Reading a minibinder's interface with a DUF3892 protein

The surface we are looking at is a patch of strands, loops and a short helix, rich in aromatic side chains. It belongs to a DUF3892 domain-containing protein from Bacteroidota, and a 66-residue minibinder covers it. Every structure and binding effect here is computed, and nothing has been measured.

The target sequence: MSKSANYLISGVWKDSNDNITHVMLHLVDDGNFFDKGEKRSEPETIALLKKGNIIRTVVWEYPGWSIKSKVIYVQRAGKEYLRSEANTTTKDNLDNLISMKAFK

The starting binder: SKFSKEELEEAKKYLVEPPPQVLWAFSDSREDAKEKAEKYLSILEGFEGQEEAKRNAKAFLEWLDQ

Modelled complex:
């Protein structure tokens, strides 16, 4: 059986208009582990989705990691954007992930 | 002591966010993540309270050892 995700997103970067520009993207290994993150642009991440990769959000929920929302892309006015498939108000939603800019 | 007052005040900025997301995202390896998490936990132990952050740091260290 295939993994529940090929990549995980743990955090985001946003511009001054609060639009996502980059994500912290982790390649999923076997089992419950995933590689260290790598900053990837929104268009690069969408390209992975178009290739058929399954991408989900990941958050820390004591005592471990929880894999959460499936990430998709949508098109508006000729531009493509990342979104979470399930729109919730929890921190596991793509828009509510930790902002990585504050910790760099 | 382990850290100066200035280092402790700077470290307090990290007590607001869940530490495992930050610690893992910016680590180069499991070894690097362990070193950072151990330092973070050592800083936390210099403060009273902060039990949730301490618990998360300890659990993250256990995850790294799996």
């Amino acid at each position: 059986m295939s993994k529940s995700a090929n990549y995980l997103i743990s955090g985001v970067w946003k511009d001054s208009n609060d639009n996502i520009t980059h994500v912290m993207l982790h390649l999923v290994d076997d089992g419950n582990f995933f590689d260290k993150g790598e900053k990837r642009s929104e268009p690069e991440t969408i390209a992975l989705l178009k290739k058929g990769n399954i991408i989900r959000t990941v958050v820390w929920e004591y005592p471990g990691w929880s894999i959460k929302s499936k990430v998709i892309y949508v098109q508006r006015a000729g531009k493509e954007y990342l979104r979470s498939e399930a729109n919730t108000t929890t921190k596991d939603n793509l828009d509510n992930l930790i902002s990585m800019k504050a910790f760099k | 002591s382990k850290f100066s007052k200035e280092e402790l005040e700077e470290a307090k900025k990290y007590l607001v966010e869940p530490p495992p997301q930050v610690l893992w995202a910016f680590s180069d390896s499991r070894e690097d993540a362990k070193e950072k998490a151990e330092k973070y936990l050592s800083i936390l132990e210099g403060f009273e309270g902060q039990e949730e952050a301490k618990r998360n740091a300890k659990a993250f260290l256990e995850w790294l050892d799996q």

The binder's second helix lies against the target's Met24, Phe34, Trp65 and Phe103, and its fourth against the target's Trp60, Tyr62 and Trp65. Mutations are always in the binder, and each mutant is compared with its parent, the best design so far. They come in pairs, so keep in mind that either one may be responsible.

1. We begin with Lys13 to Arg and Glu51 to Lys, and this mutant's predicted affinity rises above the parent's. In the first helix, Lys13 has no lasting contact, whereas Arg13 hydrogen-bonds to the backbone of target Ala102 and rests against target Phe103. Arginine's broad, flat tip plausibly suits both jobs. Position 51, in the fourth helix, stays clear of the target, while binder Trp63 gains a hydrogen bond to the backbone of target Asn32. We carry both mutations forward.

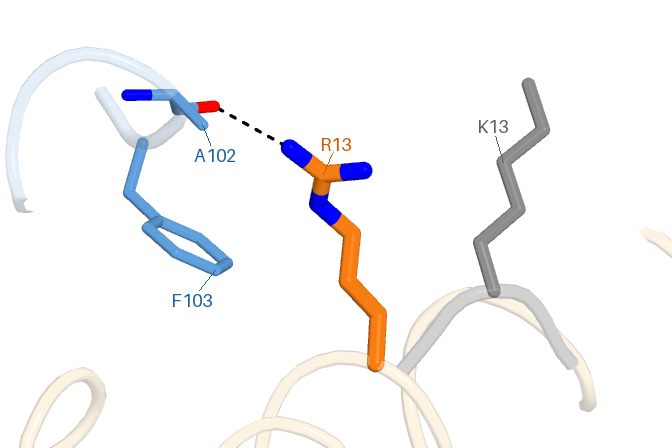
Lys13 to Arg beside target Ala102 and Phe103, with the old binder laid onto the new pose, the old side chain gray, the new one orange and target residues blue. Each close-up shows one of several predicted models, with close polar atoms joined by dashes; the description keeps to bonds found in a majority of the models.

2. Once we change Arg30 to Leu and Arg55 to Pro, the predicted interaction is badly undermined. In the parent, Arg30 in the third helix lies on target Phe33, and Arg55 in the fourth lies on target Tyr62. The mutant cannot be placed reliably. Proline lacks the backbone NH that a helix needs, so it is a reasonable suspect.

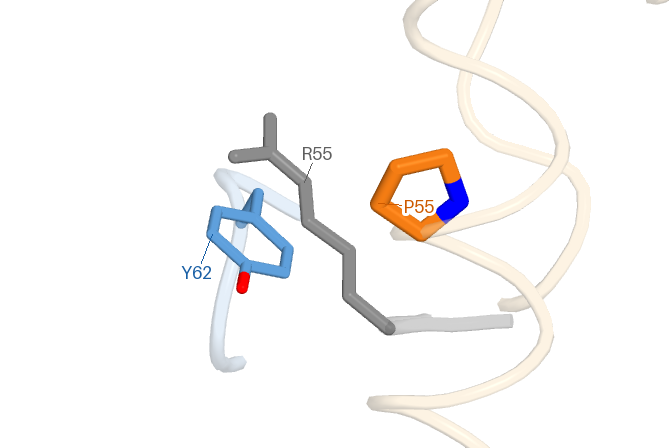
Arg55 to Pro, with target Tyr62.

3. Relative to the parent, Gln21 to Leu with Arg55 to Val is predicted to bind far worse. From the second helix, Gln21 hydrogen-bonds to the backbone of target Ser10, Val58 and Trp60. Leucine gives up those bonds and simply nestles against target Ser10, Trp65, Ile98 and Met100. Val55 still meets target Tyr62, but valine is a poor helix former. The bond from binder Trp63 to target Asn32 also goes.

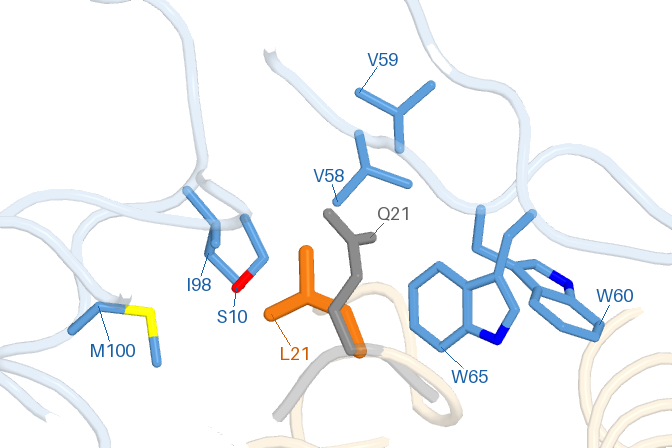
Gln21 to Leu, among target Ser10, Val58, Trp60, Trp65, Ile98 and Met100.

4. With Pro18 to Met and Trp24 to His, computed affinity sinks below the parent's. Pro18, in a loop, sits against target Ile98 and Phe103, while methionine only grazes target Trp60. Binder Trp24, in the second helix, spreads along target Phe33 to Lys36 and hydrogen-bonds to the backbone of Phe34 and Asp35. Histidine keeps the Phe34 bond but loses the Asp35 bond and the packing on Phe33 and Lys36. The smaller ring may cover too little of this loop.

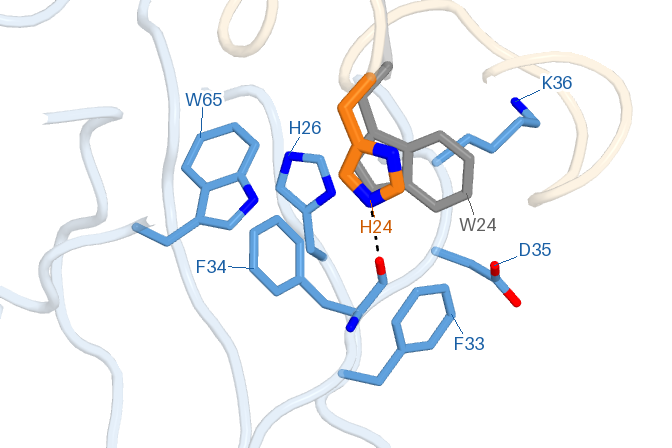
Trp24 to His, beside target Phe33, Phe34, Asp35, Lys36 and Trp65.

5. When we make Ala25 to Gly and Phe60 to Trp, the modelled interaction weakens. Ala25 in the second helix sets its methyl group on target Met24, which glycine hardly reaches, and glycine also tends to loosen helices. In the fourth helix, the new tryptophan meets target Trp60 and Trp65, just as phenylalanine does. Binder Trp24 picks up target His26, but binder Trp63 loses its bond to target Asn32.

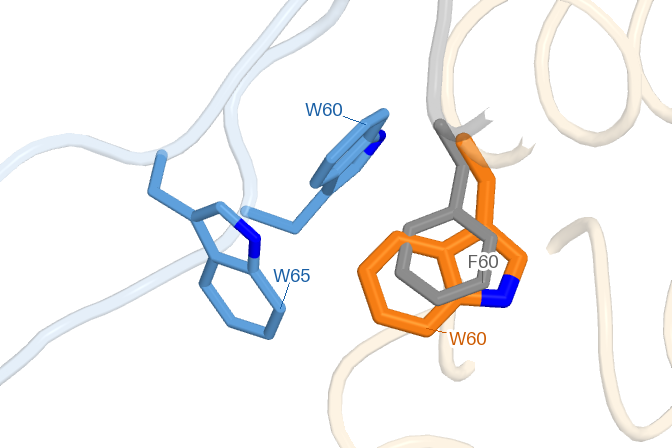
Binder Phe60 to Trp, against target Trp60 and Trp65.

6. Compared with the parent, Ser29 to Ala with Arg30 to Phe is expected to bind much more weakly. Ser29, in a loop, only brushes target Lys36, and Arg30 lies on target Phe33. No dependable pose emerges, so we have no new contacts to read. As in mutant 2, a hydrophobic residue replaces the charge at position 30, which hints that this site prefers a long, basic side chain.

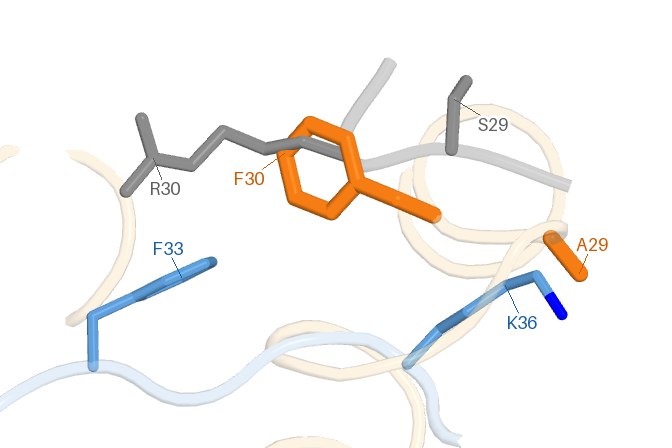
Ser29 to Ala and Arg30 to Phe, laid onto the parent's pose near target Phe33 and Lys36.

7. The mutant with Phe26 to Leu and Arg55 to Lys falls below the parent in predicted affinity. Phe26, in the second helix, touches target Met24, Met100 and Phe103, and the smaller leucine lets go of Met24. Lys55 keeps the charge and the contact with target Tyr62, though it lacks arginine's flat stacking surface. Again the bond to target Asn32 disappears.

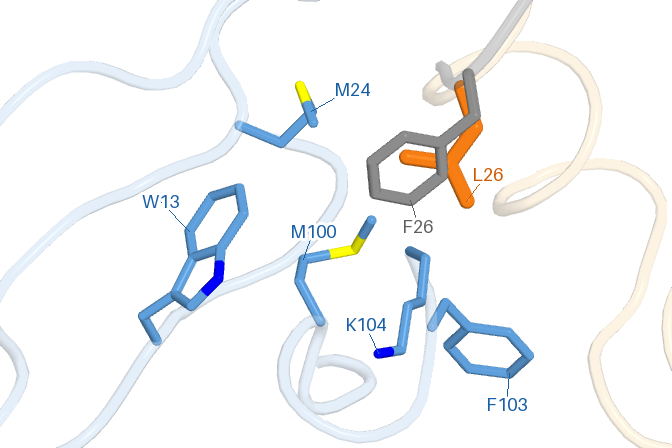
Phe26 to Leu, among target Trp13, Met24, Met100, Phe103 and Lys104.

8. Once Ala59 to Ile and Phe60 to Trp are made, the computed interaction suffers severely. In the parent's fourth helix, Ala59 tucks against target Trp60, Tyr62 and Pro63, and Phe60 against target Trp60 and Trp65. The mutant's position is uncertain. The same tryptophan still allows a pose in mutant 5, so I suspect isoleucine is too bulky here, especially beside an enlarged neighbor.

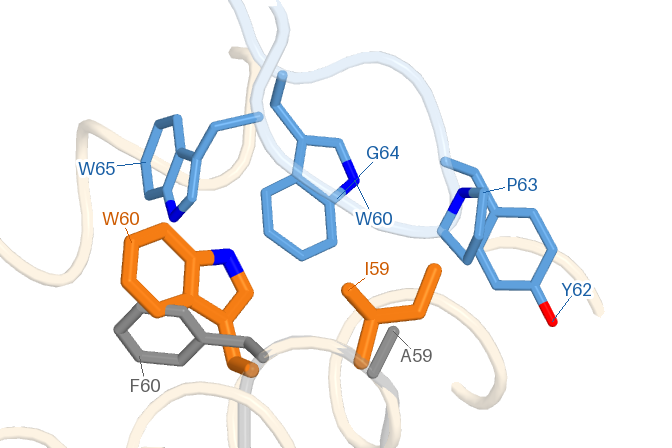
Binder Ala59 to Ile and Phe60 to Trp, laid onto the parent's pose near target Trp60, Tyr62, Pro63 and Trp65.

9. Relative to the parent, Pro18 to Gln with Arg30 to Lys is predicted to bind better. Gln18 keeps target Phe103 but releases Ile98, and Lys30 stays on target Phe33. The gains appear elsewhere: binder Ala25 forms a backbone-to-backbone hydrogen bond with target Gly37, and binder Phe26 reaches target Trp13. Perhaps a more flexible loop lets the second helix settle, though we cannot separate the two mutations. This becomes the parent.

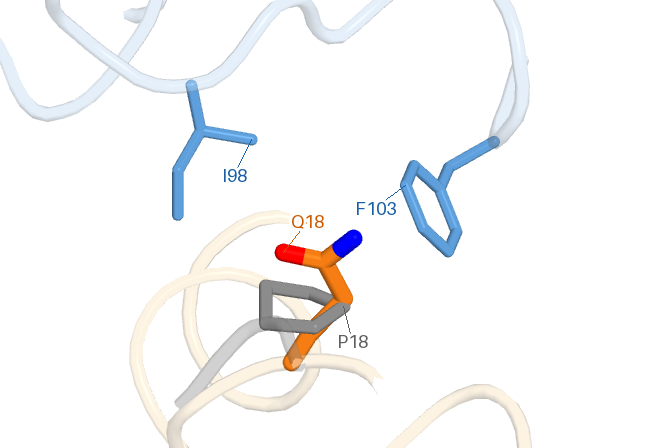
Pro18 to Gln, with target Ile98 and Phe103.

10. With Arg55 to Ile and Asn56 to Leu, modelled affinity drops far below the parent's. Arg55 lies on target Tyr62, and its neighbor Asn56 both touches and hydrogen-bonds to target Trp60. The mutant finds no convincing placement. Leucine's side chain cannot make that bond, so this aromatic patch may need more than hydrophobic bulk.

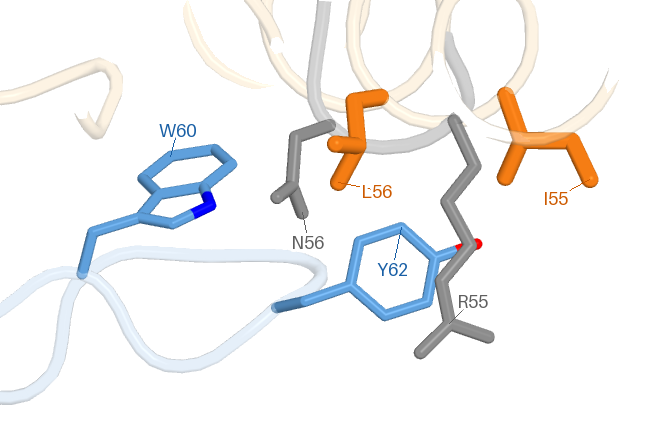
Arg55 to Ile and Asn56 to Leu, with target Trp60 and Tyr62.

11. After Asp28 to Tyr and Arg55 to Trp, the predicted interaction is greatly weakened. Position 28, in a loop, skims target Lys36 before and after, and Trp55 still meets target Tyr62. But binder Ala25 loses its bond to target Gly37, and binder Asn56 no longer packs against target Trp60. The larger rings may disturb how the binder sits.

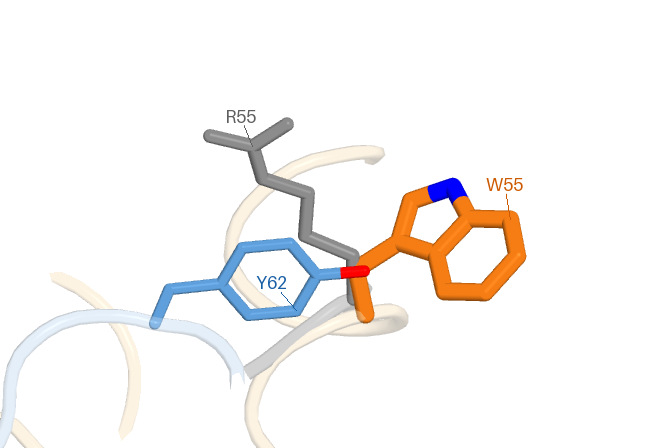
Arg55 to Trp, against target Tyr62.

12. Against the parent, Phe26 to Tyr with Arg55 to Glu is expected to bind far less well. Phe26 now touches target Trp13, Met24, Met100, Phe103 and Lys104, and tyrosine keeps only Phe103. Its hydroxyl may fit poorly in this largely nonpolar pocket. Glu55 stays on target Tyr62 with the charge reversed. The bond to target Gly37 goes, as does binder Arg13's packing on target Phe103.

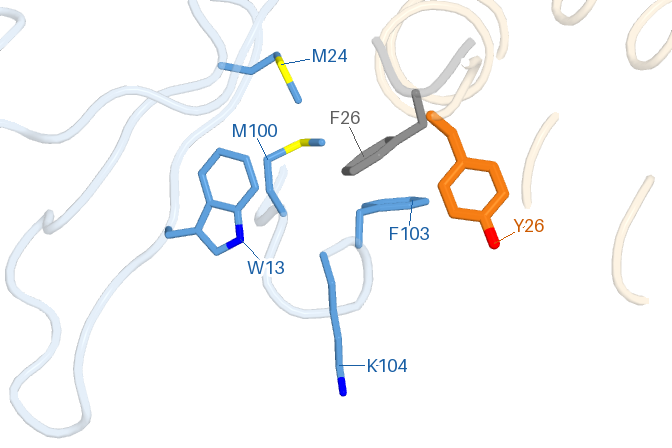
Phe26 to Tyr, among target Trp13, Met24, Met100, Phe103 and Lys104.

13. For Phe26 to Leu with Ser27 to Gln, expected affinity lands well below the parent's. Leucine keeps target Met100 and Phe103 but gives up Trp13, Met24 and Lys104, again suggesting that it underfills the pocket. Position 27, in a loop, remains at the fringe of target Lys36. The bond to target Gly37 is lost, and binder Lys30 leaves target Phe33.

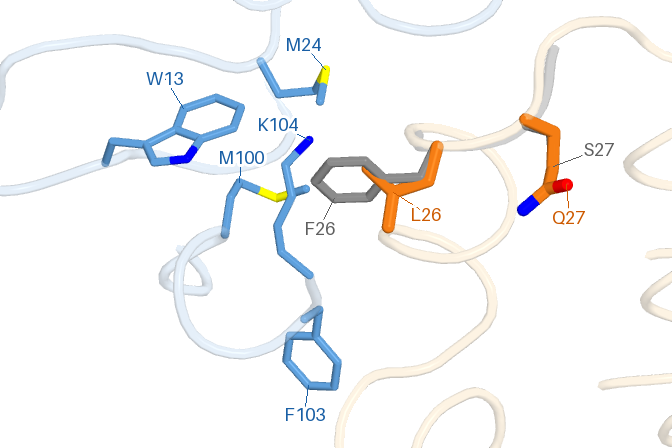
Phe26 to Leu and Ser27 to Gln, with target Trp13, Met24, Met100, Phe103 and Lys104.

14. Once we make Gln21 to Ile and Asp28 to Lys, the modelled interaction is strengthened. Isoleucine gives up glutamine's hydrogen bonds and its contacts with target Val59 and Ile98, keeps Ser10 and Trp65, and adds Phe34. Lys28, like aspartate, scarcely meets target Lys36. So those bonds are dispensable, and the loss in mutant 3 may reflect leucine's shape or the accompanying Val55. We carry both mutations forward.

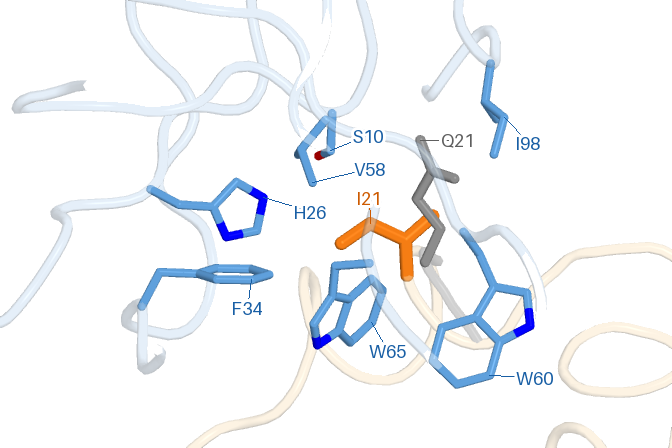
Gln21 to Ile, among target Ser10, Phe34, Val58, Trp60, Trp65 and Ile98.

15. Relative to the parent, Pro20 to Ala with Ala25 to Phe is predicted to bind far worse. In the parent's second helix, Pro20 rests on target Trp60, and Ala25 lies close enough to touch target Met24 and bond to Gly37. The mutant has no trustworthy pose. A phenyl ring plausibly cannot fit where that methyl sits, although losing the proline may matter too.

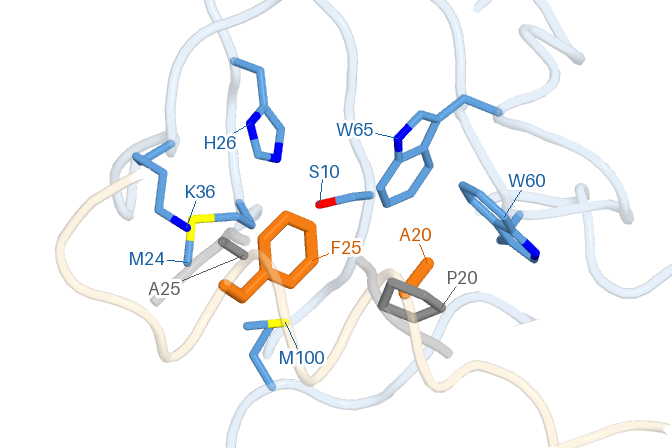
Pro20 to Ala and Ala25 to Phe, near target Met24, His26, Trp60 and Trp65.

16. With Val22 to Ile and Asn56 to Asp, predicted affinity sinks below the parent's. In the second helix, Ile22 keeps valine's contacts with target Ile98 and Phe103 and adds Met100. Asp56 still touches and hydrogen-bonds to target Trp60. The contacts do not explain the loss, though partly burying a new charge could be costly.

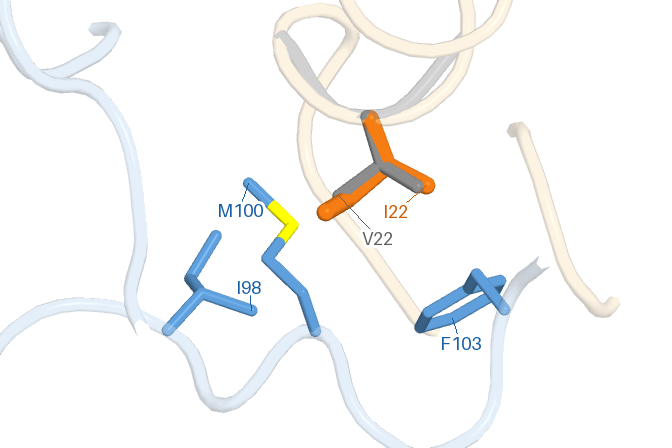
Val22 to Ile, beside target Ile98, Met100 and Phe103.

17. When Tyr14 to Gln and Asn56 to His are made, the computed interaction is undermined. Tyr14, in the first helix, leans on target Phe103, whereas glutamine holds no contact. Binder Arg13 also loses its hold on target Ala102 and Phe103, so the tyrosine may help seat this helix. His56 keeps the hydrogen bond to target Trp60 but shifts its packing to Tyr62.

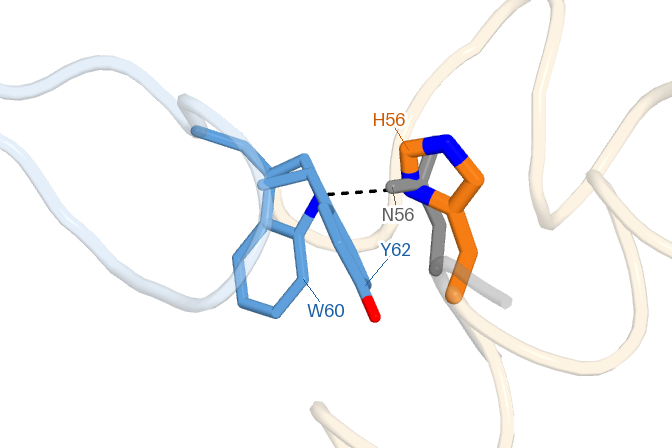
Asn56 to His, with target Trp60 and Tyr62.

18. Compared with the parent, Ile21 to Lys with Val22 to Thr is predicted to bind much worse. Ile21 sits against target Ser10, Phe34 and Trp65, and Val22 against target Ile98 and Phe103. The mutant cannot be positioned with any certainty. Putting a charge and a hydroxyl into this hydrophobic stretch probably costs too much.

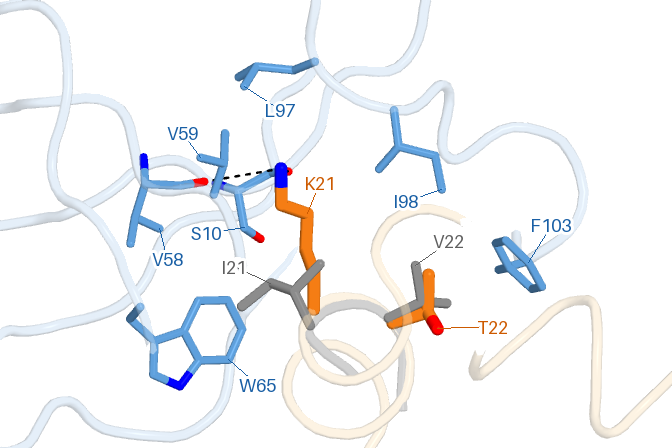
Ile21 to Lys and Val22 to Thr, near target Ser10, Trp65, Ile98 and Phe103.

The best design, then, is mutant 14, which carries Lys13 to Arg, Pro18 to Gln, Gln21 to Ile, Asp28 to Lys, Arg30 to Lys and Glu51 to Lys. Its interface is modelled with confidence, and it is predicted to bind far better than the starting binder.

Its sequence: SKFSKEELEEAKRYLVEQPPIVLWAFSKSKEDAKEKAEKYLSILEGFEGQKEAKRNAKAFLEWLDQ

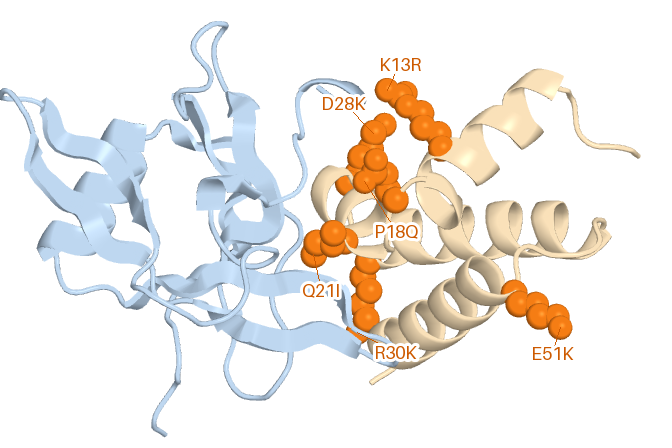
The whole final complex, with the target pale blue, the binder pale orange and side chains that differ from the start as orange spheres.

So what does this target want? Remembering that no mutation is tested alone, the predictions favor a closely fitted, hydrophobic second helix. That means binder Pro20 on target Trp60, Ile21 against target Phe34 and Trp65, and Val22 against target Ile98 and Phe103. It also means a large Trp24 along the target's Phe33 to Lys36 loop, a small Ala25 by target Met24 and Gly37, and Phe26 filling the pocket around target Met100.

In the fourth helix, they favor Arg55 on target Tyr62, a neutral Asn56 bonded to target Trp60, a small Ala59, and aromatic Phe60 and Trp63 against target Trp65. At the edges, they favor binder Arg13, Tyr14 and Gln18 around target Phe103, and a basic residue at binder position 30 on target Phe33.

They argue against bulk at binder positions 25 and 59, smaller side chains at 24 and 26, a hydroxyl at 22 or 26, a charge at 21 or 56, and hydrophobic replacements at 30. Every mutant that replaces Arg55 is also predicted to bind worse, so that arginine looks worth keeping.